Client: Which surface of the target, a MarR-family transcriptional regulator, does this antibody Fv cover?

Target: MDLFDQQKDIFGKVFLLANKLQIIGDAHLKEHDITIKQWFLITVISHFDDSPMITEVASMMGSSRQNVKQLANKLQDRGFVTIEKDRQDSRILRLKLTTKNEVFWSETAEKDRDFILTLFKGLSIDEITHMYSGINKVLEQIDYIEKN

Starting heavy and light chains: VH: QVQLLESGGKLVKPGGSLRLSCAASGFTLINKKLIWIRQAPGKGLEWISYIFGGKVSLIYADSLMGRFTISRDNAKNSLYLQMNSLRTEDTAVYYCARGVHLGFLKTLTNSNKSHWGQGTLVTVSS VL: DIVMTQSPLSLPVTPGEPASISCRSSQSVLDKYGVNYLEWYLQKPGQSPQLLIYLASNRDSGVPDRFSGSGSGTDFTLKISRVEAEDAGVYYCMQTLKEPYTFGGGTKVEIK

Predicted structure:
């Protein structure tokens, strides 16, 4: 298989990998009654210092504002997130985590680590390192394409 | 901009009590590791306690046994250290800090940076 | 308690030269997932401590790449590839695997 065939195959397999990860991720989180996409939203919000704007979260997730708002509404119904108006500009919506997240993370931390270790069990250190580097470089190239 | 500002340090007689406050701005306290550390004059750093996830560390150095209590008020965005039965060896600069907390996807954000306050001086002498 | 021992206690360094600081723990700070819970801090004169390295080898945001951390288990090293005047201060290691968290005694780096 030549290099171009490998590039095409990787391109297609990224979509397959994303779909399969959603299936097993949703199963992993089922007992907490949240989906892997809802988990991803909580994870992204938790990495901001302060309550981020929906637009900031959408950019970080590679998702639309509309999709982020739909996920946030479901998480608000479940008590994980509150959607609040900005204090200075009421047209801006901000996402704030609740203390339910702290309970959730404490209950799932070990299981989540075990899930990741299992997922990558068949890879050597070199394979993980090269995969990490390659994915980051492709993401950087995508950012370049979007600006040009 | 992330800031931590300690207050309440003063001169106290041995056996006295004092509550230190730490006001946080530019970040929310939820999902953050919040820490008290002290440094006696001319000495190294000593960890006191931390709070994360509503959980309080109750493991203190023997010299602090049952005398100090950490707490957090999310509504006021503030951290506290209650100090009782103070001794001359408790004389120190007391720092509050946001410690390192690595979320699951650490490379997607810039919020994993540690921050320390400027400290507040507690002097325990007669 | 896990005792953290640093060496040397004092380290005079000529500007532009490398520096190396050792930190040894009385017990392994490596968890069952292969993560080393070891941090390095710098306290510049008259300032609060600042984080340099977390989880043994990761630079905190904004820390220059002349700082590097290495080691595993009980033996850790902080290296400065080319020391600058602003690097003067006291360096501390700290373990965060087991409570009570403990600091090393510090290493004073002087720029000469």
């Amino acid at each position: 298989m030549d290099l171009f065939d490998q590039q095409k195959d990787i391109f297609g397999k990224v979509f397959l990998l994303a779909n399969k990860l959603q299936i097993i991720g949703d199963a992993h989180l089922k007992e907490h009654d949240i989906t892997i996409k809802q988990w991803f939203l909580i994870t992204v919000i938790s990495h901001f210092d302060d309550s981020p704007m929906i637009t900031e979260v959408a950019s970080m997730m590679g998702s639309s504002r509309q999709n982020v708002k739909q996920l946030a509404n479901k998480l608000q119904d479940r008590g994980f997130v509150t959607i609040e108006k900005d204090r200075q500009d009421s047209r801006i919506l901000r996402l704030k985590l609740t203390t339910k997240n702290e309970v959730f993370w404490s209950e799932t931390a070990e299981k989540d680590r075990d899930f990741i270790l299992t997922l990558f069990k068949g890879l050597s250190i070199d394979e993980i390192t090269h995969m990490y580097s390659g994915i980051n470089k492709v993401l950087e190239q995508i950012d370049y394409i979007e600006k040009n | 901009q992330v800031q931590l500002l300690e207050s309440g340090g003063k001169l106290v007689k041995p056996g006295g009590s004092l509550r230190l406050s730490c006001a946080a701005s530019g970040f929310t306290l939820i999902n953050k590791k919040l820490i008290w550390i002290r440094q006696a004059p001319g000495k190294g750093l000593e960890w006191i306690s931390y709070i994360f996830g509503g959980k309080v560390s109750l493991i203190y150095a023997d010299s602090l046994m049952g005398r100090f209590t950490i707490s957090r008020d999310n509504a006021k965005n503030s951290l506290y250290l209650q100090m009782n039965s103070l001794r001359t060896e408790d004389t120190a600069v007391y720092y509050c800090a946001r410690g390192v907390h690595l979320g699951f996807l650490k490379t997607l954000t810039n919020s994993n940076k540690s921050h320390w306050g400027q400290g507040t001086l507690v002097t325990v002498s007669s | 308690d896990i005792v953290m021992t640093q060496s040397p206690l004092s380290l005079p360094v000529t500007p532009g030269e490398p520096a190396s600081i050792s930190c040894r723990s009385s017990q392994s700070v490596l968890d069952k997932y292969g993560v080393n819970y070891l941090e390095w801090y710098l306290q510049k004169p008259g300032q609060s401590p600042q984080l340099l390295i977390y989880l043994a080898s990761n630079r905190d945001s904004g820390v220059p790449d002349r700082f590097s951390g290495s080691g595993s288990g009980t033996d850790f090293t902080l290296k400065i590839s080319r020391v600058e005047a602003e690097d003067a201060g006291v360096y501390y290691c700290m373990q965060t695997l087991k409570e009570p968290y403990t600091f090393g005694g510090g290493t004073k780096v002087e720029i000469k």

Consultant: A largely helical surface. The heavy chain covers the stretch from W39 to the D49 loop and the region around L97 to E102, while the light chain meets the helix bearing E110, R113 and D114. Binder residues carry H: or L: and are numbered sequentially along each chain; target residues have no prefix. Nothing here is measured: all structures and effects on binding are computed.

Client: The first step is H:R98->K, at a CDR-H3 arginine that forms a salt bridge with D49. Is the variant a poorer binder than the starting design?

Consultant: No, it is predicted to be equivalent. Lysine keeps the salt bridge, so either positive side chain seems to serve. The starting design remains the current lead.

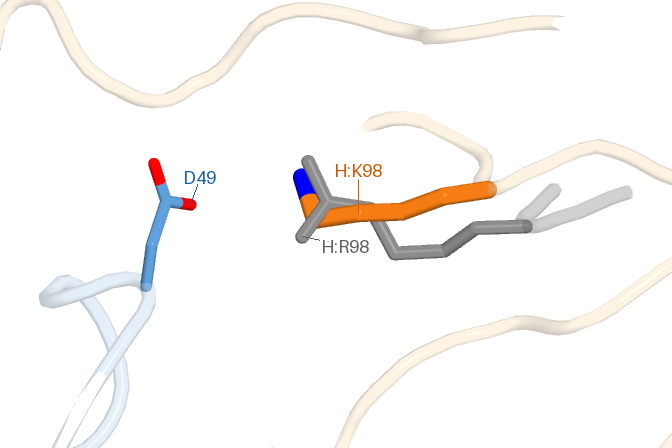
H:R98->K beside D49, with the old side chain gray, the new one orange and target residues blue. Only one of the repeated predictions is pictured each time, with dashes for its possible hydrogen bonds; the text goes by what most predictions agree on, which may be fewer bonds.

Client: H:F104 packs against W39 and I116. Give a verdict on H:F104->I: tighter, looser or the same?

Consultant: Far looser by prediction, and no reliable binding arrangement emerges. A short, branched side chain probably cannot replace the broad aromatic ring.

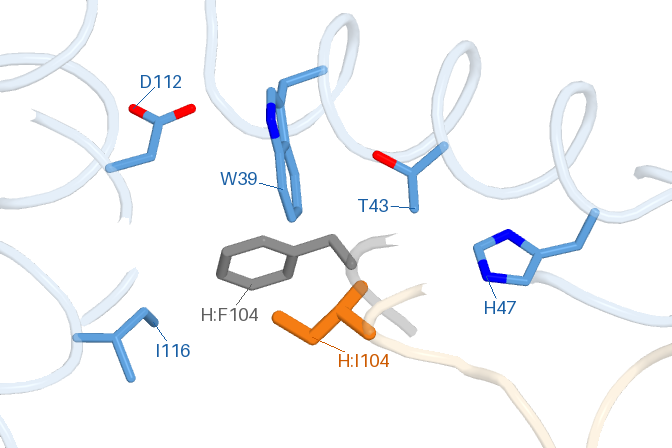
H:F104->I with W39, T43, H47, D112 and I116.

Client: H:G54, in CDR-H2, only grazes E102. Tell me whether H:G54->V affects binding.

Consultant: It seems to: predicted binding improves, and this becomes the current lead. Valine rests against V103, plausibly covering a nonpolar spot that glycine leaves bare.

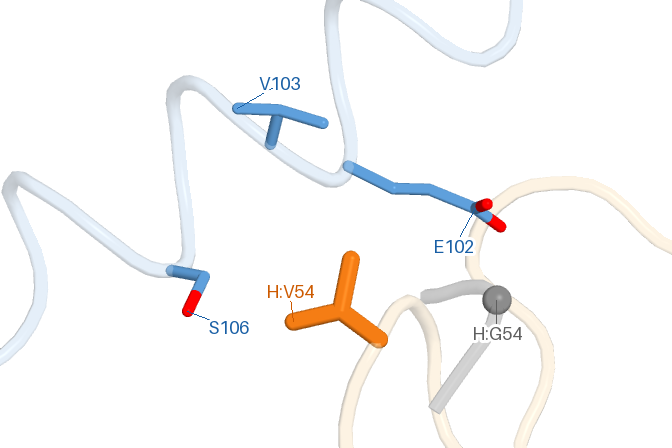
H:G54->V with E102, V103 and S106.

Client: Next come H:I30->P, H:R98->S, H:S111->N and L:D31->E together. H:I30 packs against L97, T98, T99 and E102; H:R98 pairs with D49; H:S111 touches D49 and hydrogen-bonds to the H47 backbone; L:D31 pairs with R113. Is this a poorer binder than the current lead?

Consultant: Yes, much poorer in the model. Glutamate preserves the bridge to R113, but proline and asparagine make only glancing contact, and serine gives up D49. The backbone hydrogen bond between H:N31 and E102 also goes. No single mutation can be blamed.

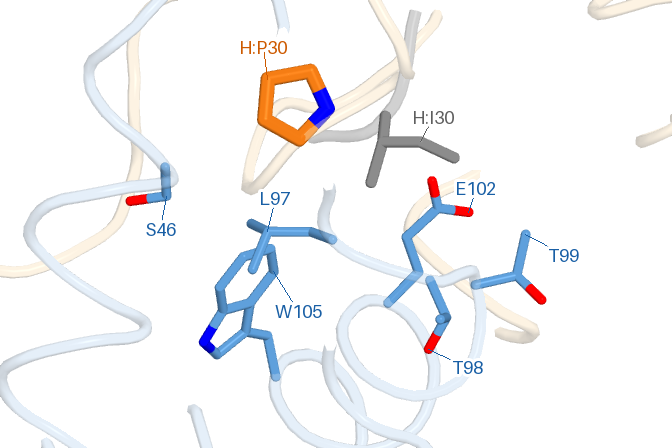
H:I30->P with S46, L97, T98, T99, E102 and W105.

Client: L:V35, in CDR-L1, brushes R113. Your verdict on L:V35->T?

Consultant: Tighter, as computed, making it the current lead. Threonine still only brushes R113. A hydroxyl may suit that charged neighborhood, but the contacts don't explain the gain.

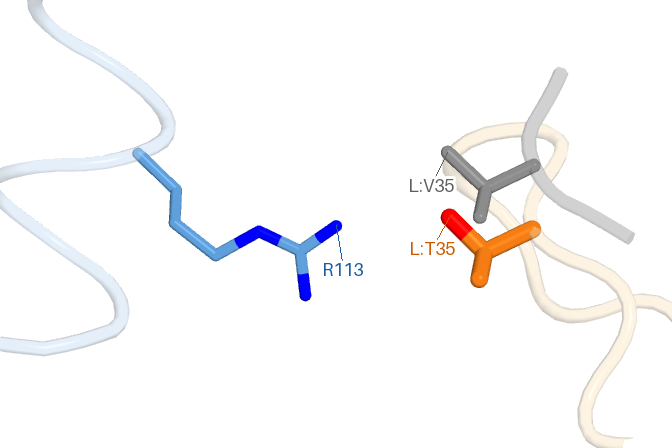
L:V35->T beside R113.

Client: H:F52, in CDR-H2, has no lasting contact with the target. Does H:F52->Q affect binding?

Consultant: It doesn't appear to in the prediction, so the current lead stands. Glutamine also stays clear of the target, which probably explains the tolerance.

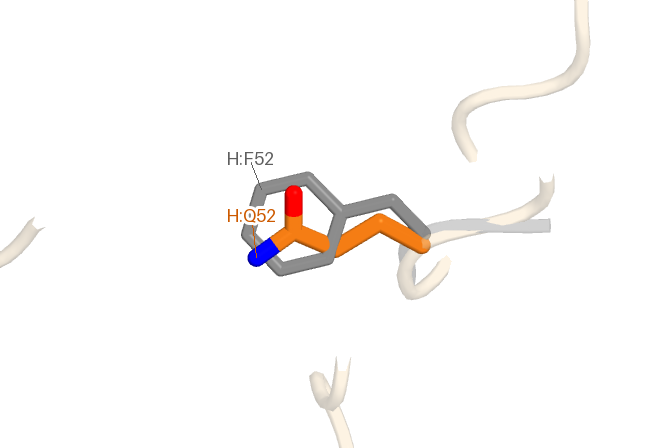
H:F52->Q, with no target residue close enough to draw.

Client: Now H:L29->G, H:G53->E, H:G103->F and L:Y33->Q. The first two positions graze E102 and the third H47, while L:Y33 lies against R113 and L117 and hydrogen-bonds to D114. Is the variant a poorer binder?

Consultant: Yes, it is predicted to be far poorer, with no dependable placement on the target. Losing the tyrosine ring, putting an acid near E102 or reshaping loops through the glycine changes could each contribute.

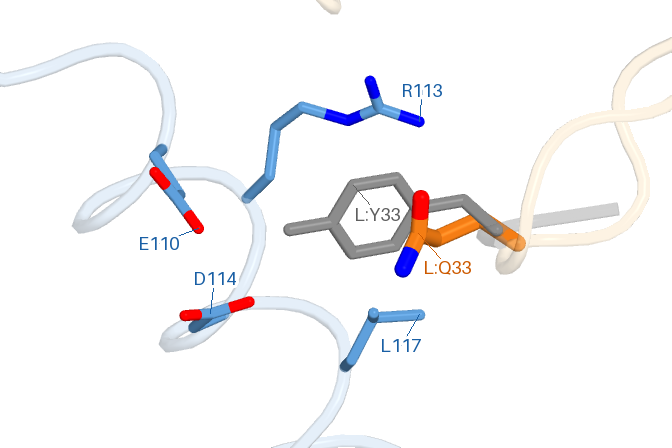
L:Y33->Q, laid onto the earlier design's pose, with E110, R113, D114 and L117.

Client: H:I30, in CDR-H1, sits against L97, T98, T99 and E102. With H:I30->R alone, is binding tighter, looser or the same?

Consultant: Much looser, the model says. Arginine hydrogen-bonds to the L97 backbone and touches T98 and E102, but no longer packs on L97 or T99. H:T28 also loses its packing with D50, and H:V54 with V103. The site seems to prefer a compact hydrophobic side chain, despite the nearby acid.

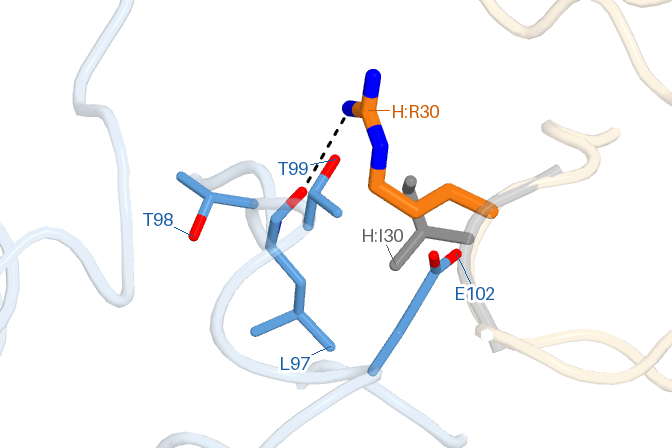
H:I30->R with L97, T98, T99 and E102.

Client: H:T107, in CDR-H3, has only marginal contact with Y132. Tell me whether H:T107->G matters.

Consultant: It doesn't appear to; computed binding is about level, and the current lead stays. Glycine makes no stable contact and neighboring contacts reshuffle, suggesting the threonine contributes little.

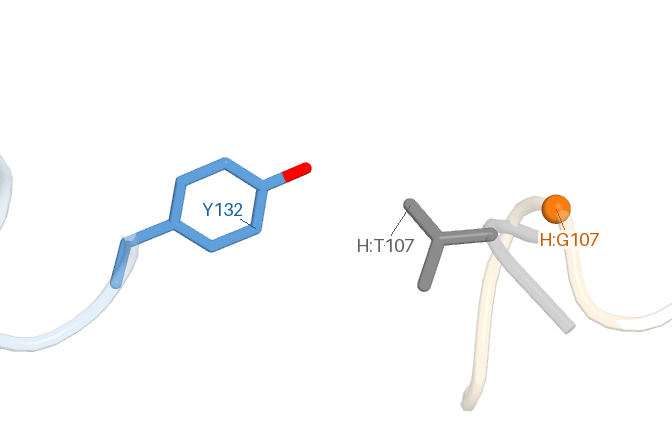
H:T107->G near Y132.

Client: Consider H:L29->I, H:I30->F, H:S111->F and L:Y33->W. These positions respectively graze E102, pack against L97 to T99 and E102, meet H47 and D49, and engage R113, D114 and L117. Is this a poorer binder?

Consultant: Yes, far poorer by prediction. H:I29 makes no lasting contact, but the rings reach further: H:F30 adds W105, H:F111 adds F48 and L:W33 adds E110. Meanwhile, the hydrogen bonds of H:S111 to H47 and H:N31 to E102 vanish, as does the L:K32 bridge to E110. Bulk may be displacing polar pairings, though the culprit is unresolved.

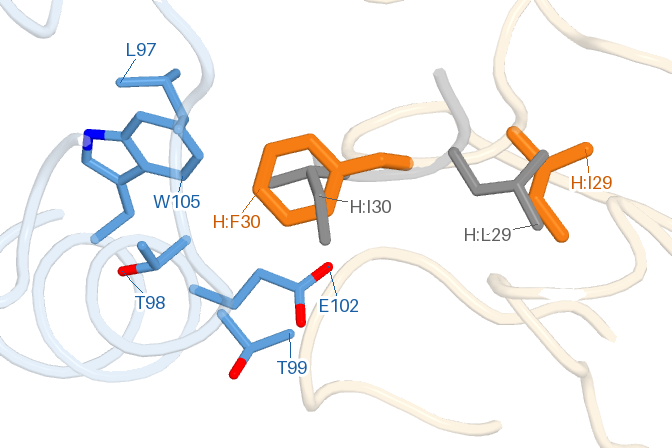
H:I30->F and H:L29->I with L97, T98, T99, E102 and W105.

Client: Take H:F27->K, H:N31->L, H:V54->T and H:R98->Y. H:F27 packs on D49, H:N31 has its E102 backbone bond and touches W105, H:V54 contacts E102 and V103, and H:R98 bridges to D49. Your verdict?

Consultant: Far looser in the model, which finds no convincing complex. Disturbing the partners of D49 and E102 at once may be too much, but the effects cannot be separated.

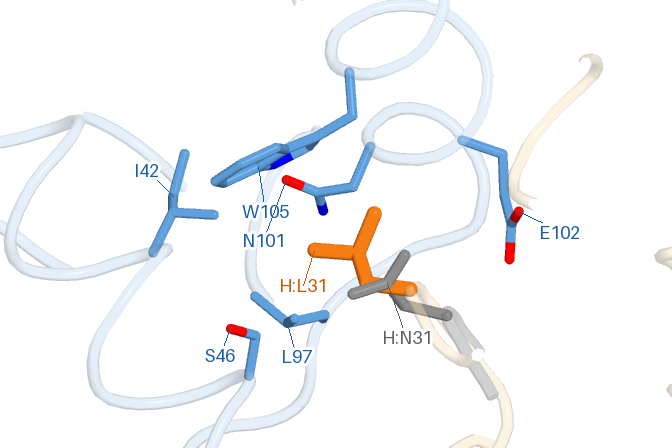
H:N31->L with I42, S46, L97, N101, E102 and W105.

Client: H:T109, in CDR-H3, lightly touches H47 and M60. Does H:T109->K affect binding?

Consultant: Apparently not: the prediction is about the same, and the current lead is kept. Lysine only skims M60, so its flexible chain probably finds room at the interface edge.

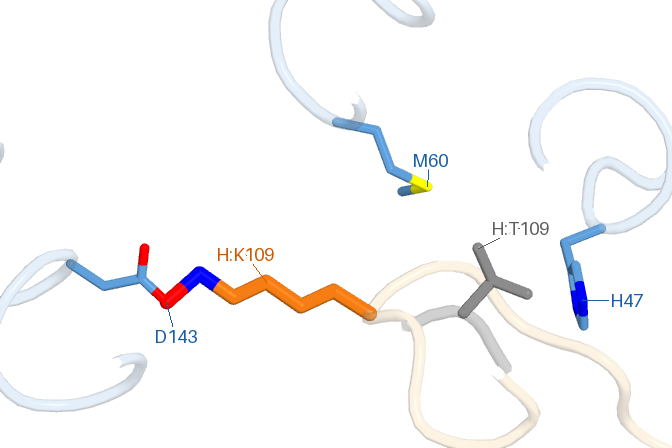
H:T109->K with H47, M60 and D143.

Client: This step combines H:F52->Q, H:H101->D, H:K106->R and H:T107->G. The first position has no lasting contact; the others graze S46, H47 and Y132, respectively. Is the variant a poorer binder?

Consultant: No, it is predicted to bind better and becomes the current lead, with all four mutations. H:D101 hydrogen-bonds to H47, and the H:F104 backbone regains a bond to that histidine. H:R106 only grazes H47, while H:Q52 and H:G107, each neutral alone, stay off the target. Aspartate is a plausible contributor, but no variant isolates it.

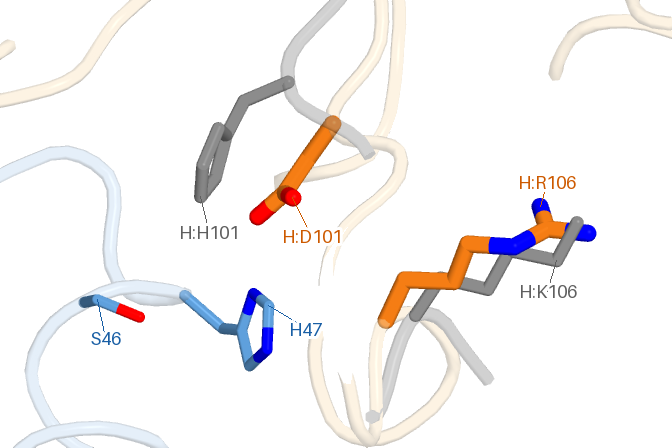
H:H101->D and H:K106->R with S46 and H47.

Client: L:Y33, in CDR-L1, packs against R113, D114 and L117 and hydrogen-bonds to D114. What is the verdict on L:Y33->K?

Consultant: Much looser, as modelled. Lysine forms a salt bridge with D114 and still touches R113 and L117, but it puts positive charge beside R113, and L:K32 loses its bridge to E110. Neutral tyrosine probably satisfies this mixed patch without the repulsion.

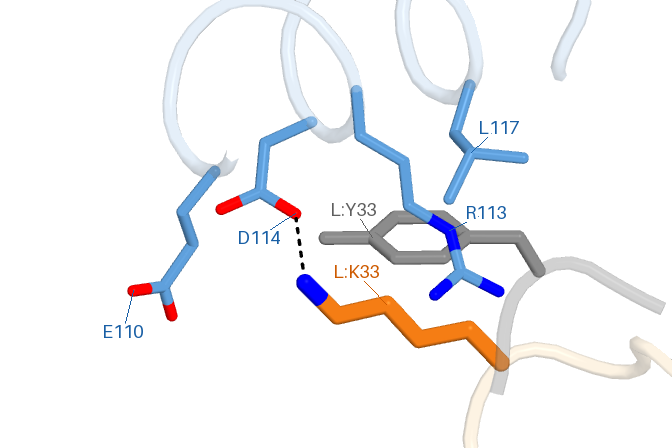
L:Y33->K with E110, R113, D114 and L117.

Client: In the current lead, H:T109 packs against H47 and M60. Tell me whether H:T109->D affects binding.

Consultant: It seems to: predicted binding weakens. Aspartate retains only M60, and H:D101 loses its hydrogen bond to H47. Since lysine was tolerated in an earlier lead, the trouble may be negative charge, perhaps repelling H:D101.

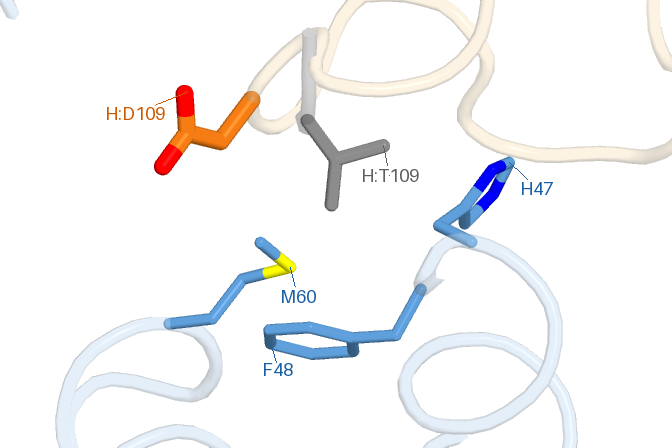
H:T109->D with H47, F48 and M60.

Client: H:F104 now packs against W39, D112 and I116, and its backbone bonds to H47. Is the H:F104->L variant a poorer binder?

Consultant: Yes, poorer by prediction, though the drop is smaller than with isoleucine. Leucine keeps W39 and the backbone bond but loses D112 and I116. Both results suggest that spanning this site takes the ring's size and shape.

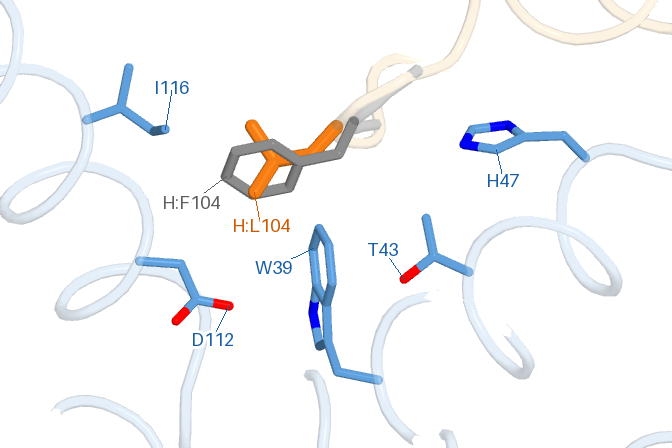
H:F104->L with W39, T43, H47, D112 and I116.

Client: Which design is best overall?

Consultant: The one carrying H:F52->Q, H:G54->V, H:H101->D, H:K106->R, H:T107->G and L:V35->T. It is predicted to bind far better than the starting design, with a confidently modelled interface.

Its sequences are: VH: QVQLLESGGKLVKPGGSLRLSCAASGFTLINKKLIWIRQAPGKGLEWISYIQGVKVSLIYADSLMGRFTISRDNAKNSLYLQMNSLRTEDTAVYYCARGVDLGFLRGLTNSNKSHWGQGTLVTVSS VL: DIVMTQSPLSLPVTPGEPASISCRSSQSVLDKYGTNYLEWYLQKPGQSPQLLIYLASNRDSGVPDRFSGSGSGTDFTLKISRVEAEDAGVYYCMQTLKEPYTFGGGTKVEIK

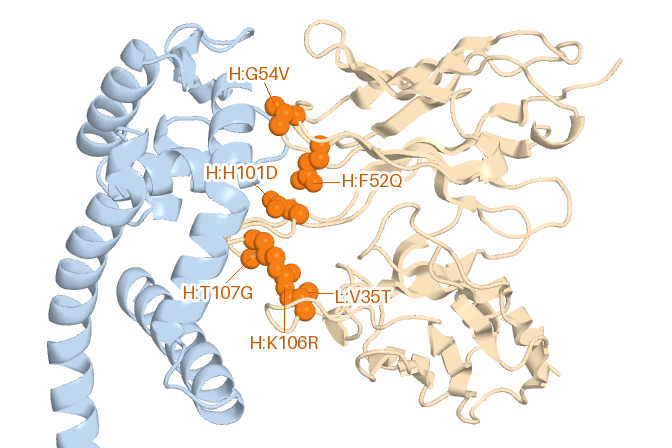
The final complex, with the target pale blue, the binder pale orange and side chains that differ from the start as orange spheres.

Client: So what does this target want from a binder?

Consultant: The predictions favor phenylalanine at H:104 against W39 and I116, compact isoleucine at H:30 beside T98 and T99, and tyrosine at L:33 across R113, D114 and L117. Valine at H:54 adds nonpolar contact with V103, and threonine is preferred at L:35 for unclear reasons.

Around these, the best design pairs positive side chains with target acids: H:R98, where lysine also serves, with D49, H:R72 with E102, and L:K32 with E110. H47 takes hydrogen bonds from H:D101, H:S111 and the H:F104 backbone, though their separate worth is untested. Positions H:52 and H:107 look forgiving.

The predictions argue against aliphatic replacements at H:104, arginine at H:30, lysine at L:33 and aspartate at H:109. A new salt bridge or added bulk is not expected to help if it unsettles the neighboring contacts.